Reading a minibinder interface on a HAD-IA family hydrolase

An aspartate on a helix of the target meets two arginines and a lysine from the binder, and beside it lies a patch of leucine, threonine and isoleucine. The target is a HAD-IA family hydrolase from Bacillota, and the binder is a 93-residue minibinder that faces it mainly with beta strands. All structures and binding outcomes here are computed predictions, not measurements.

Target: MKYKLVIFDLDGTLLNTLDDLVDSTNYALSKNHLPTRTLNEICSFVGNGIRKLIERSLPEGSSDTVVNQVHLDFTDYYIDHCNDKTTAYPGIVELLEKLKKLGVHSAVVSNKADDAVKQLCNLYFSNVIDFALGHKVGVPCKPEPDSVFMVLDEFSCEKSEAVFVGDSDIDIQTARNSGMDCICVSWGFREAEFLKKKGATTIISSPDELIGYLV

Starting binder, the first working design: QEKERYQFDFEGESRGKSFTFRLKLFPDKVRVLMFYGDNMFFKQFPSSDMSFDEILEEVKDIVRENQEIFIGDDEELLNELLDRIEEFIRRVQ

The two are predicted to dock like this:
């Protein structure tokens, strides 16, 4: 196998989480008497962590206090509602099962809060995701490589033996900053043309295409 | 009303940025959230077999374990937060 480890993004790569993120963001905004956002707006705001999603969703000039309050209300709601509409993309579970049979480790690195990442991965991918890591206190978010290095250490894996799979420009940059290969997916939150403009060299349109890159 | 009896919010300032804390008590679990700059802490633990004194001590331990990042060396902020948490838990009890 060319790679011994595949590191996946979660939102827009393994799980279609957009509707639940929209519901939770607009819940938090409405609760704080602030204007809500459209699905397309929130889709464009996702990828740099929940803090950034909240900041981008707020009116310009919102104070840190308002950002914190909306973030609190978002997090409180989301943990109880993160799987209301969320589904795995077609072919993902089959892909992860096949990777396991081939002896290839599957891990997740996400800017979503670590507890939510672990909860979602346990619910949707029990026994087929070997390690899941979300945003932890004191660890910089993607595109910083810190979480990727933590995953490599977990598997005693060299960066040359791993590939990063994601759906956004943040994932391209994360792989670059980590010194590893990147495969982008076109079924998530960003168009293939956008990913090409951001430097994607390999784009796949269905999960089963990934297997051809592992050999 | 019911939310107010089972939810505690606290706001402060440390090192020029807003510090925010939320504690929620559910019948069977406790939820703790903290925010400071780009840092967010979330923890939820089962509480069905815990007394309010045990819950209080666990929440205080969580705050202390995360003090460096979220509060820094601001002992006045720390003590105010811990005092307010204790007051809240005793009131709900």
């Amino acid at each position: 196998m060319k790679y011994k480890l595949v590191i996946f993004d979660l939102d827009g790569t393994l799980l279609n989480t957009l509707d639940d993120l929209v519901d939770s963001t607009n819940y938090a905004l409405s609760k704080n008497h602030l204007p809500t956002r459209t699905l397309n707006e929130i889709c464009s705001f996702v990828g740099n962590g929940i803090r950034k999603l909240i900041e981008r969703s707020l009116p310009e000039g919102s104070s840190d206090t308002v950002v914190n309050q909306v973030h609190l209300d978002f997090t409180d709601y989301y943990i109880d509602h993160c799987n209301d509409k969320t589904t795995a993309y077609p072919g993902i579970v089959e892909l992860l099962e096949k990777l396991k049979k081939l002896g290839v480790h599957s891990a997740v690195v996400s800017n979503k809060a670590d507890d939510a990442v672990k909860q979602l991965c346990n619910l949707y991918f029990s026994n087929v995701i070997d390690f899941a890591l979300g945003h932890k206190v004191g660890v910089p978010c993607k595109p910083e490589p810190d979480s990727v290095f933590m995953v490599l250490d977990e598997f005693s894996c060299e960066k040359s033996e791993a590939v990063f799979v994601g759906d956004s420009d943040i994932d391209i940059q994360t792989a670059r900053n980590s010194g590893m290969d990147c495969i982008c997916v076109s079924w998530g939150f960003r168009e293939a043309e956008f990913l090409k403009k951001k430097g994607a060299t390999t784009i796949i349109s269905s999960p089963d295409e990934l297997i051809g890159y592992l050999v | 009303q019911e939310k107010e009896r089972y939810q505690f919010d606290f706001e402060g300032e440390s090192r020029g940025k807003s510090f925010t804390f939320r504690l929620k008590l559910f019948p069977d679990k406790v939820r703790v959230l903290m925010f400071y700059g780009d840092n967010m802490f979330f923890k939820q633990f089962p509480s069905s077999d815990m007394s309010f004194d045990e819950i209080l001590e666990e929440v205080k331990d969580i705050v202390r374990e995360n003090q460096e990042i979220f509060i820094g060396d601001d002992e006045e902020l720390l003590n105010e937060l811990l005092d307010r948490i204790e007051e809240f838990i005793r009131r709900v009890q």

Trial 1. The binder's mutations are R to K at position 31, on strand 3, and G to D at loop position 37. R31 forms salt bridges with target D76 and D80 and hydrogen-bonds to the D76 backbone, while G37's backbone bonds to target R51. As modeled, the pair appears to impair binding greatly and is dropped. D37 keeps the backbone bond, but K31 retains only the D80 bridge. Losing D76 is a plausible cause, though the mutations are not separated.

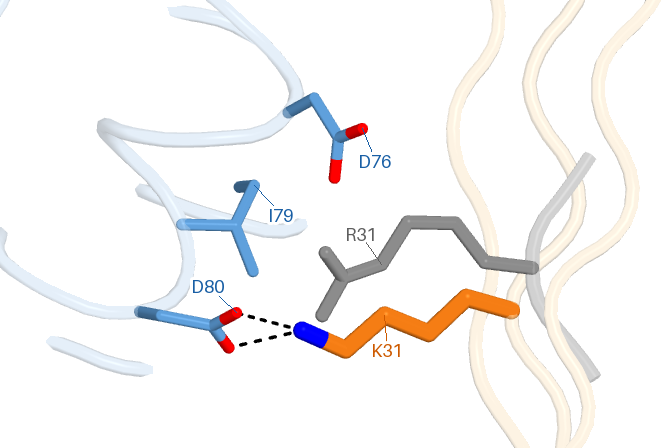
R to K at position 31, with the old side chain gray, the new one orange, and target D76, I79 and D80 blue. Only one of the repeated predictions is pictured each time, with dashes for its possible hydrogen bonds; the text counts only contacts that most of the models share.

Trial 2. R to M at position 31 removes the charge facing target D76 and D80. This binder is predicted to bind far less avidly than the working design, so R31 stays. No reliable bound arrangement emerges, perhaps because methionine cannot pair with either aspartate.

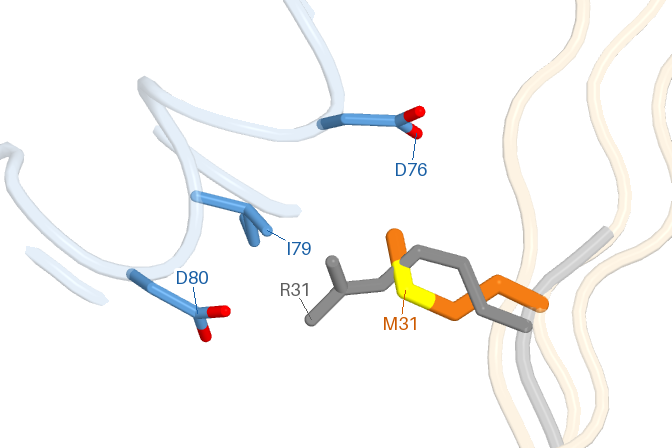
R to M at position 31, near target D76, I79 and D80.

Trial 3. F to V at position 19, on strand 2, accompanies F to A at position 41, on strand 4. F19 grazes target N68, and F41 rests against target V137. Predicted affinity seems to stay about where it was, and neither is kept. V19 has no lasting contact and A41 only brushes V137, suggesting that neither ring contributes much.

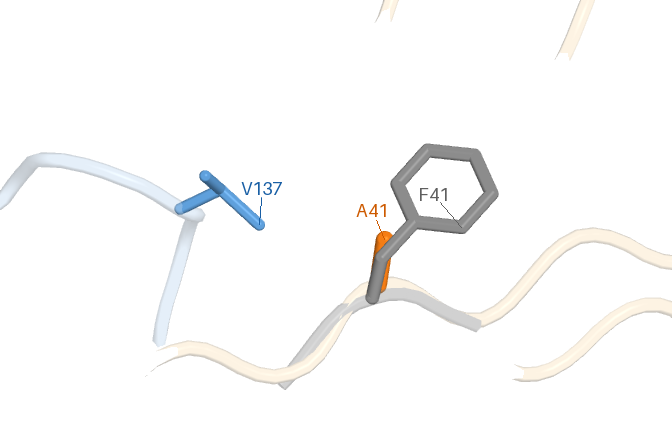
F to A at position 41, beside target V137.

Trial 4. T to I at position 20, on strand 2, replaces a residue that hydrogen-bonds to target N68 and lies against both it and L72. Modeled binding appears essentially unaffected, so T20 remains. Isoleucine keeps the packing without the hydrogen bond, which may therefore be dispensable.

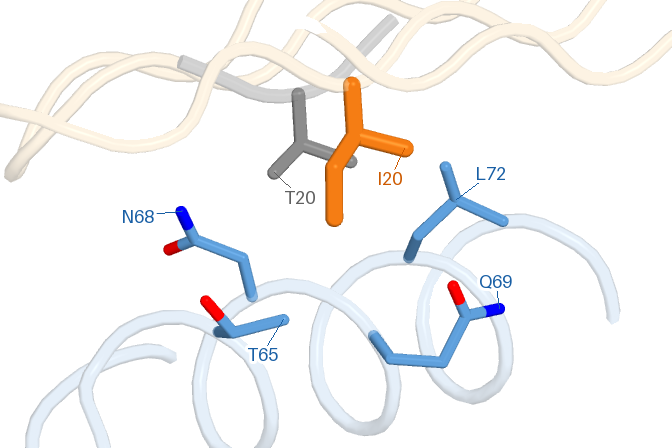
T to I at position 20, with target T65, N68, Q69 and L72.

Trial 5. D to P at position 9 alters a strand 1 residue that just reaches target Q69. The binder is expected to bind less avidly than the working design and is set aside. P9 has no stable contact, binder S18 and T20 lose their hydrogen bonds to target N68, and T20 leaves target L72. Proline lacks a backbone NH and probably distorts the sheet.

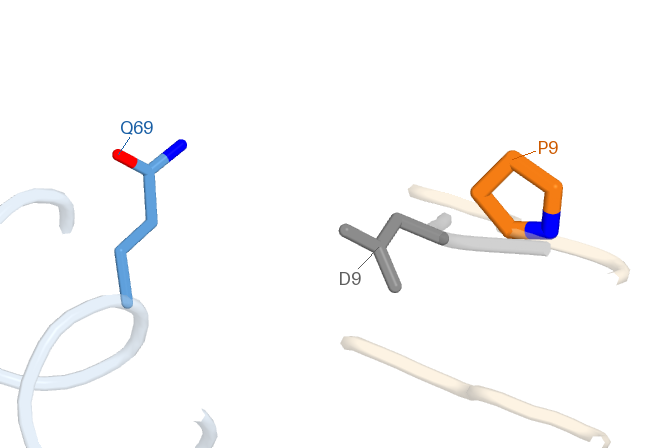
D to P at position 9, near target Q69.

Trial 6. T to N at position 20 comes with F to Y at position 42, on strand 4. T20 touches target N68 and L72, and F42 touches target I79 and D115. The pair would seem to leave predicted affinity higher, and both enter the working design. The new residues keep those partners, while binder R31 gains target I79, binder D38 forms a salt bridge with target R51, and binder F41 leaves target V137. The gains may explain the result, but neither mutation can be credited alone.

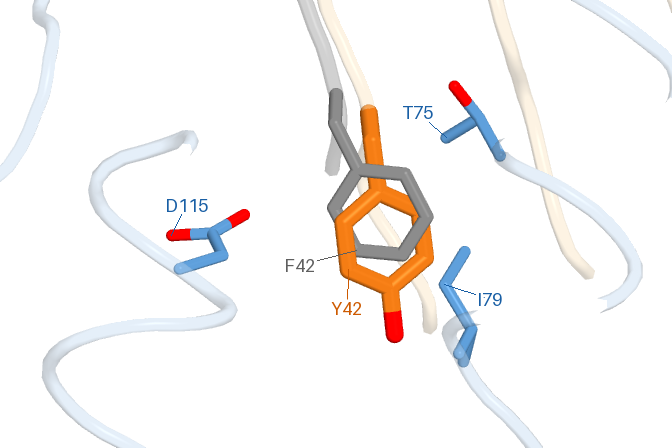
F to Y at position 42, with target T75, I79 and D115.

Trial 7. Y to L at position 42 replaces the ring lying against target I79 and D115. In the model this appears to enhance binding, and it is carried forward. L42 keeps both partners and adds target T75, while binder F41 regains target V137. A compact aliphatic side chain probably fits this patch better than a tyrosine ring.

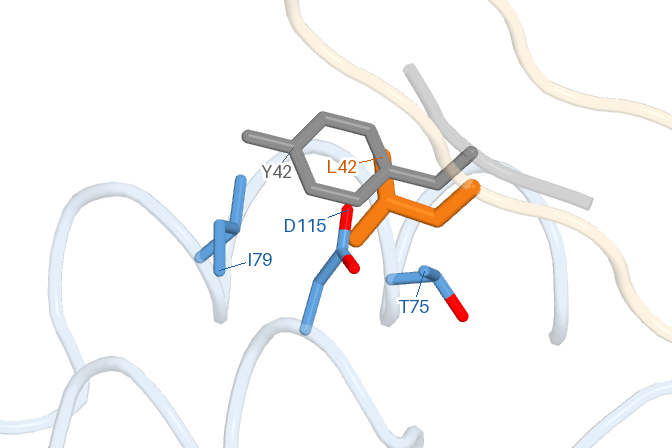
Y to L at position 42, with target T75, I79 and D115.

Trial 8. K to Y at position 17, on strand 2, joins D to E at loop position 38. K17 has no consistent partner, while D38 sits near target R51 and the like-charged E55. The binder is predicted to bind about as avidly as the working design, which stands. Y17 only grazes target D64, and E38 still lies near E55, so the chemistry seems little altered.

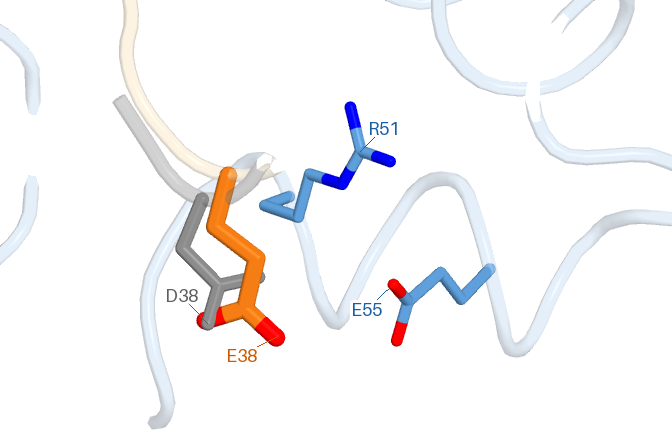
D to E at position 38, near target R51 and E55.

Trial 9. F to I at position 19 is paired with R to K at position 31. F19 now has no persistent contact, whereas R31 engages target D76, I79 and D80. Computed affinity comes out lower, and both are dropped. I19 likewise has no steady partner. K31 keeps the polar contacts but loses I79, and binder M40 loses target A113. Arginine's longer reach may serve the aspartates and isoleucine together, although an effect of position 19 cannot be excluded.

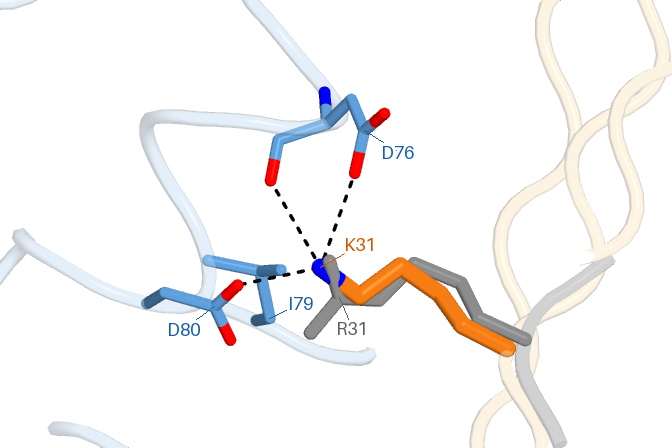
R to K at position 31, with target D76, I79 and D80.

Trial 10. L to E at position 33, on strand 3, changes a residue nestled against target T75 and D76. Modeled binding appears severely impaired, so L33 stays. E33 touches target L72 but brings negative charge close to D76, and binder L42 loses target I79. Repulsion and the cost of burying a charge probably both contribute.

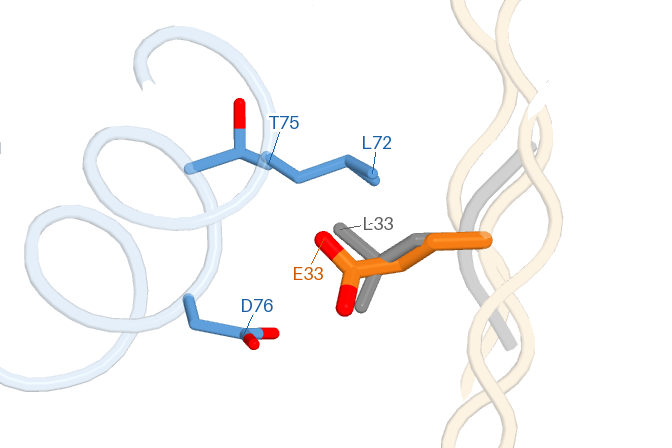
L to E at position 33, with target L72, T75 and D76.

Trial 11. F to A at position 35, on strand 3, removes a ring that contacts target H71, L72 and T75. This binder is expected to bind more avidly than the working design and replaces it. A35 merely brushes target N68, while binder M40 gains target L72 and loses A113. The ring may have crowded the interface, though the contacts alone do not establish this.

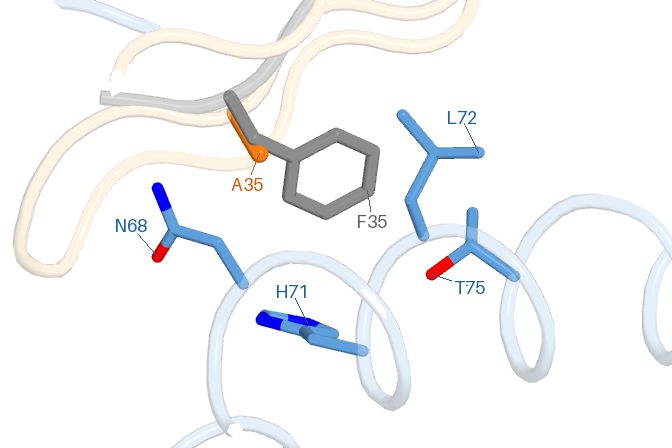
F to A at position 35, with target N68, H71, L72 and T75.

Trial 12. G to W at position 37 accompanies M to L at position 40, on strand 4. G37's backbone bonds to target R51, and M40 lies across target H71, L72 and T75. Predicted affinity seems little changed, and neither is kept. W37 preserves the backbone bond and L40 holds H71 and T75, which may suffice even though binder D38 loses its salt bridge to R51.

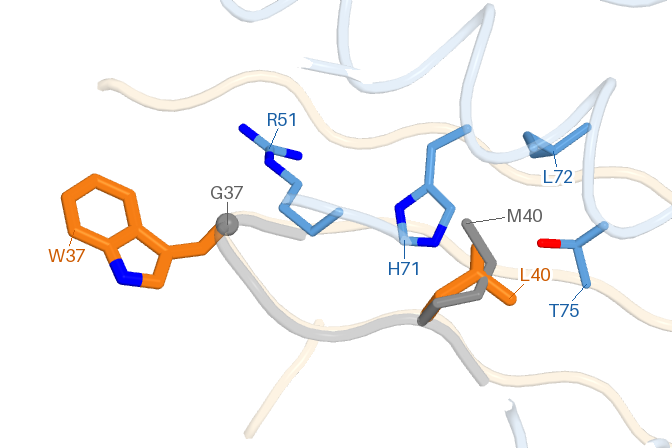
M to L at position 40 and G to W at position 37, with target R51, H71, L72 and T75.

Trial 13. F to W at position 21 enlarges a strand 2 residue that skims target L72. Binding appears about the same in the model, so F21 remains. W21 makes the same glancing contact, suggesting that its extra bulk lies outside the interface.

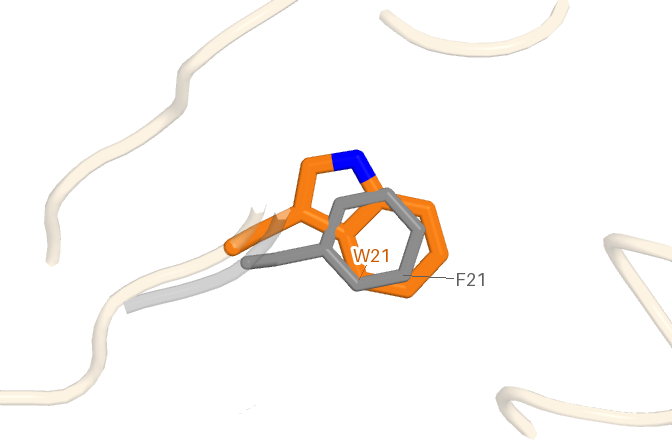
F to W at position 21, with no target residue close enough to draw.

Trial 14. L to K at position 33 replaces the leucine now resting on target L72, T75 and D76. The binder is predicted to bind far less avidly than the working design and is discarded. K33 hydrogen-bonds to T75 and the L72 backbone and forms a salt bridge with D76, yet binder L42 again loses target I79. Since both charges fare badly here, new polar bonds probably cannot repay the cost of stripping water from a charged group.

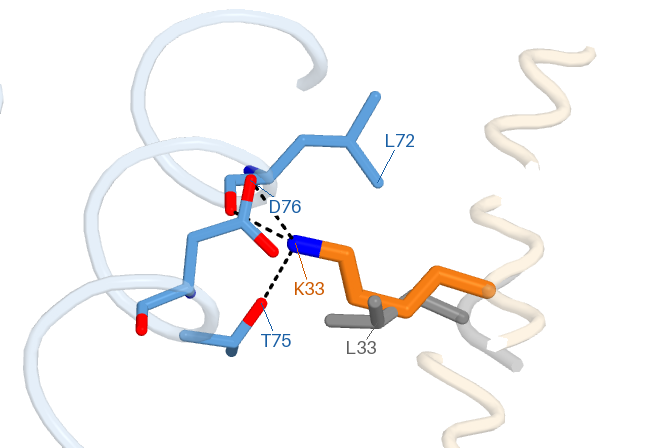
L to K at position 33, with target L72, T75 and D76.

Trial 15. N to H at position 20 changes a residue now hydrogen-bonded to target N68 and Q69. It would seem to leave computed affinity about where it was, so N20 stays. H20 bonds only to Q69, again suggesting that this position can spare its bond to N68.

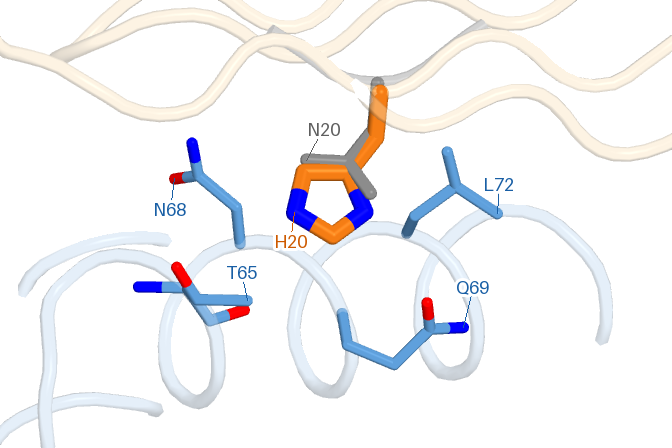
N to H at position 20, with target T65, N68, Q69 and L72.

The best design overall comes from trial 11. It differs from the start by N20, A35 and L42, has a confidently modeled interface, and is predicted to bind far better.

Final binder: QEKERYQFDFEGESRGKSFNFRLKLFPDKVRVLMAYGDNMFLKQFPSSDMSFDEILEEVKDIVRENQEIFIGDDEELLNELLDRIEEFIRRVQ

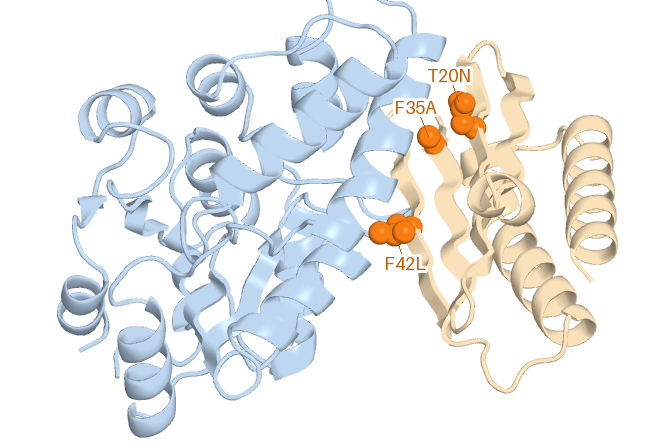
The final complex, with the target pale blue, the binder pale orange, and side chains that differ from the start as orange spheres.

The predictions favor a binder that meets the target's aspartates with positive charge and the adjoining patch with nonpolar side chains. Binder position 31 does best with arginine, which spans target D76, I79 and D80. Binder R22 and K24 add salt bridges to D76, though neither is varied. Leucine is favored at position 33, over target L72 and T75, and at position 42, against target T75 and I79. At position 35, small alanine is preferred to phenylalanine. Positions 17, 19, 20, 21 and 41 appear more forgiving. The predictions argue against either charge at position 33, lysine or methionine at position 31, and proline at position 9.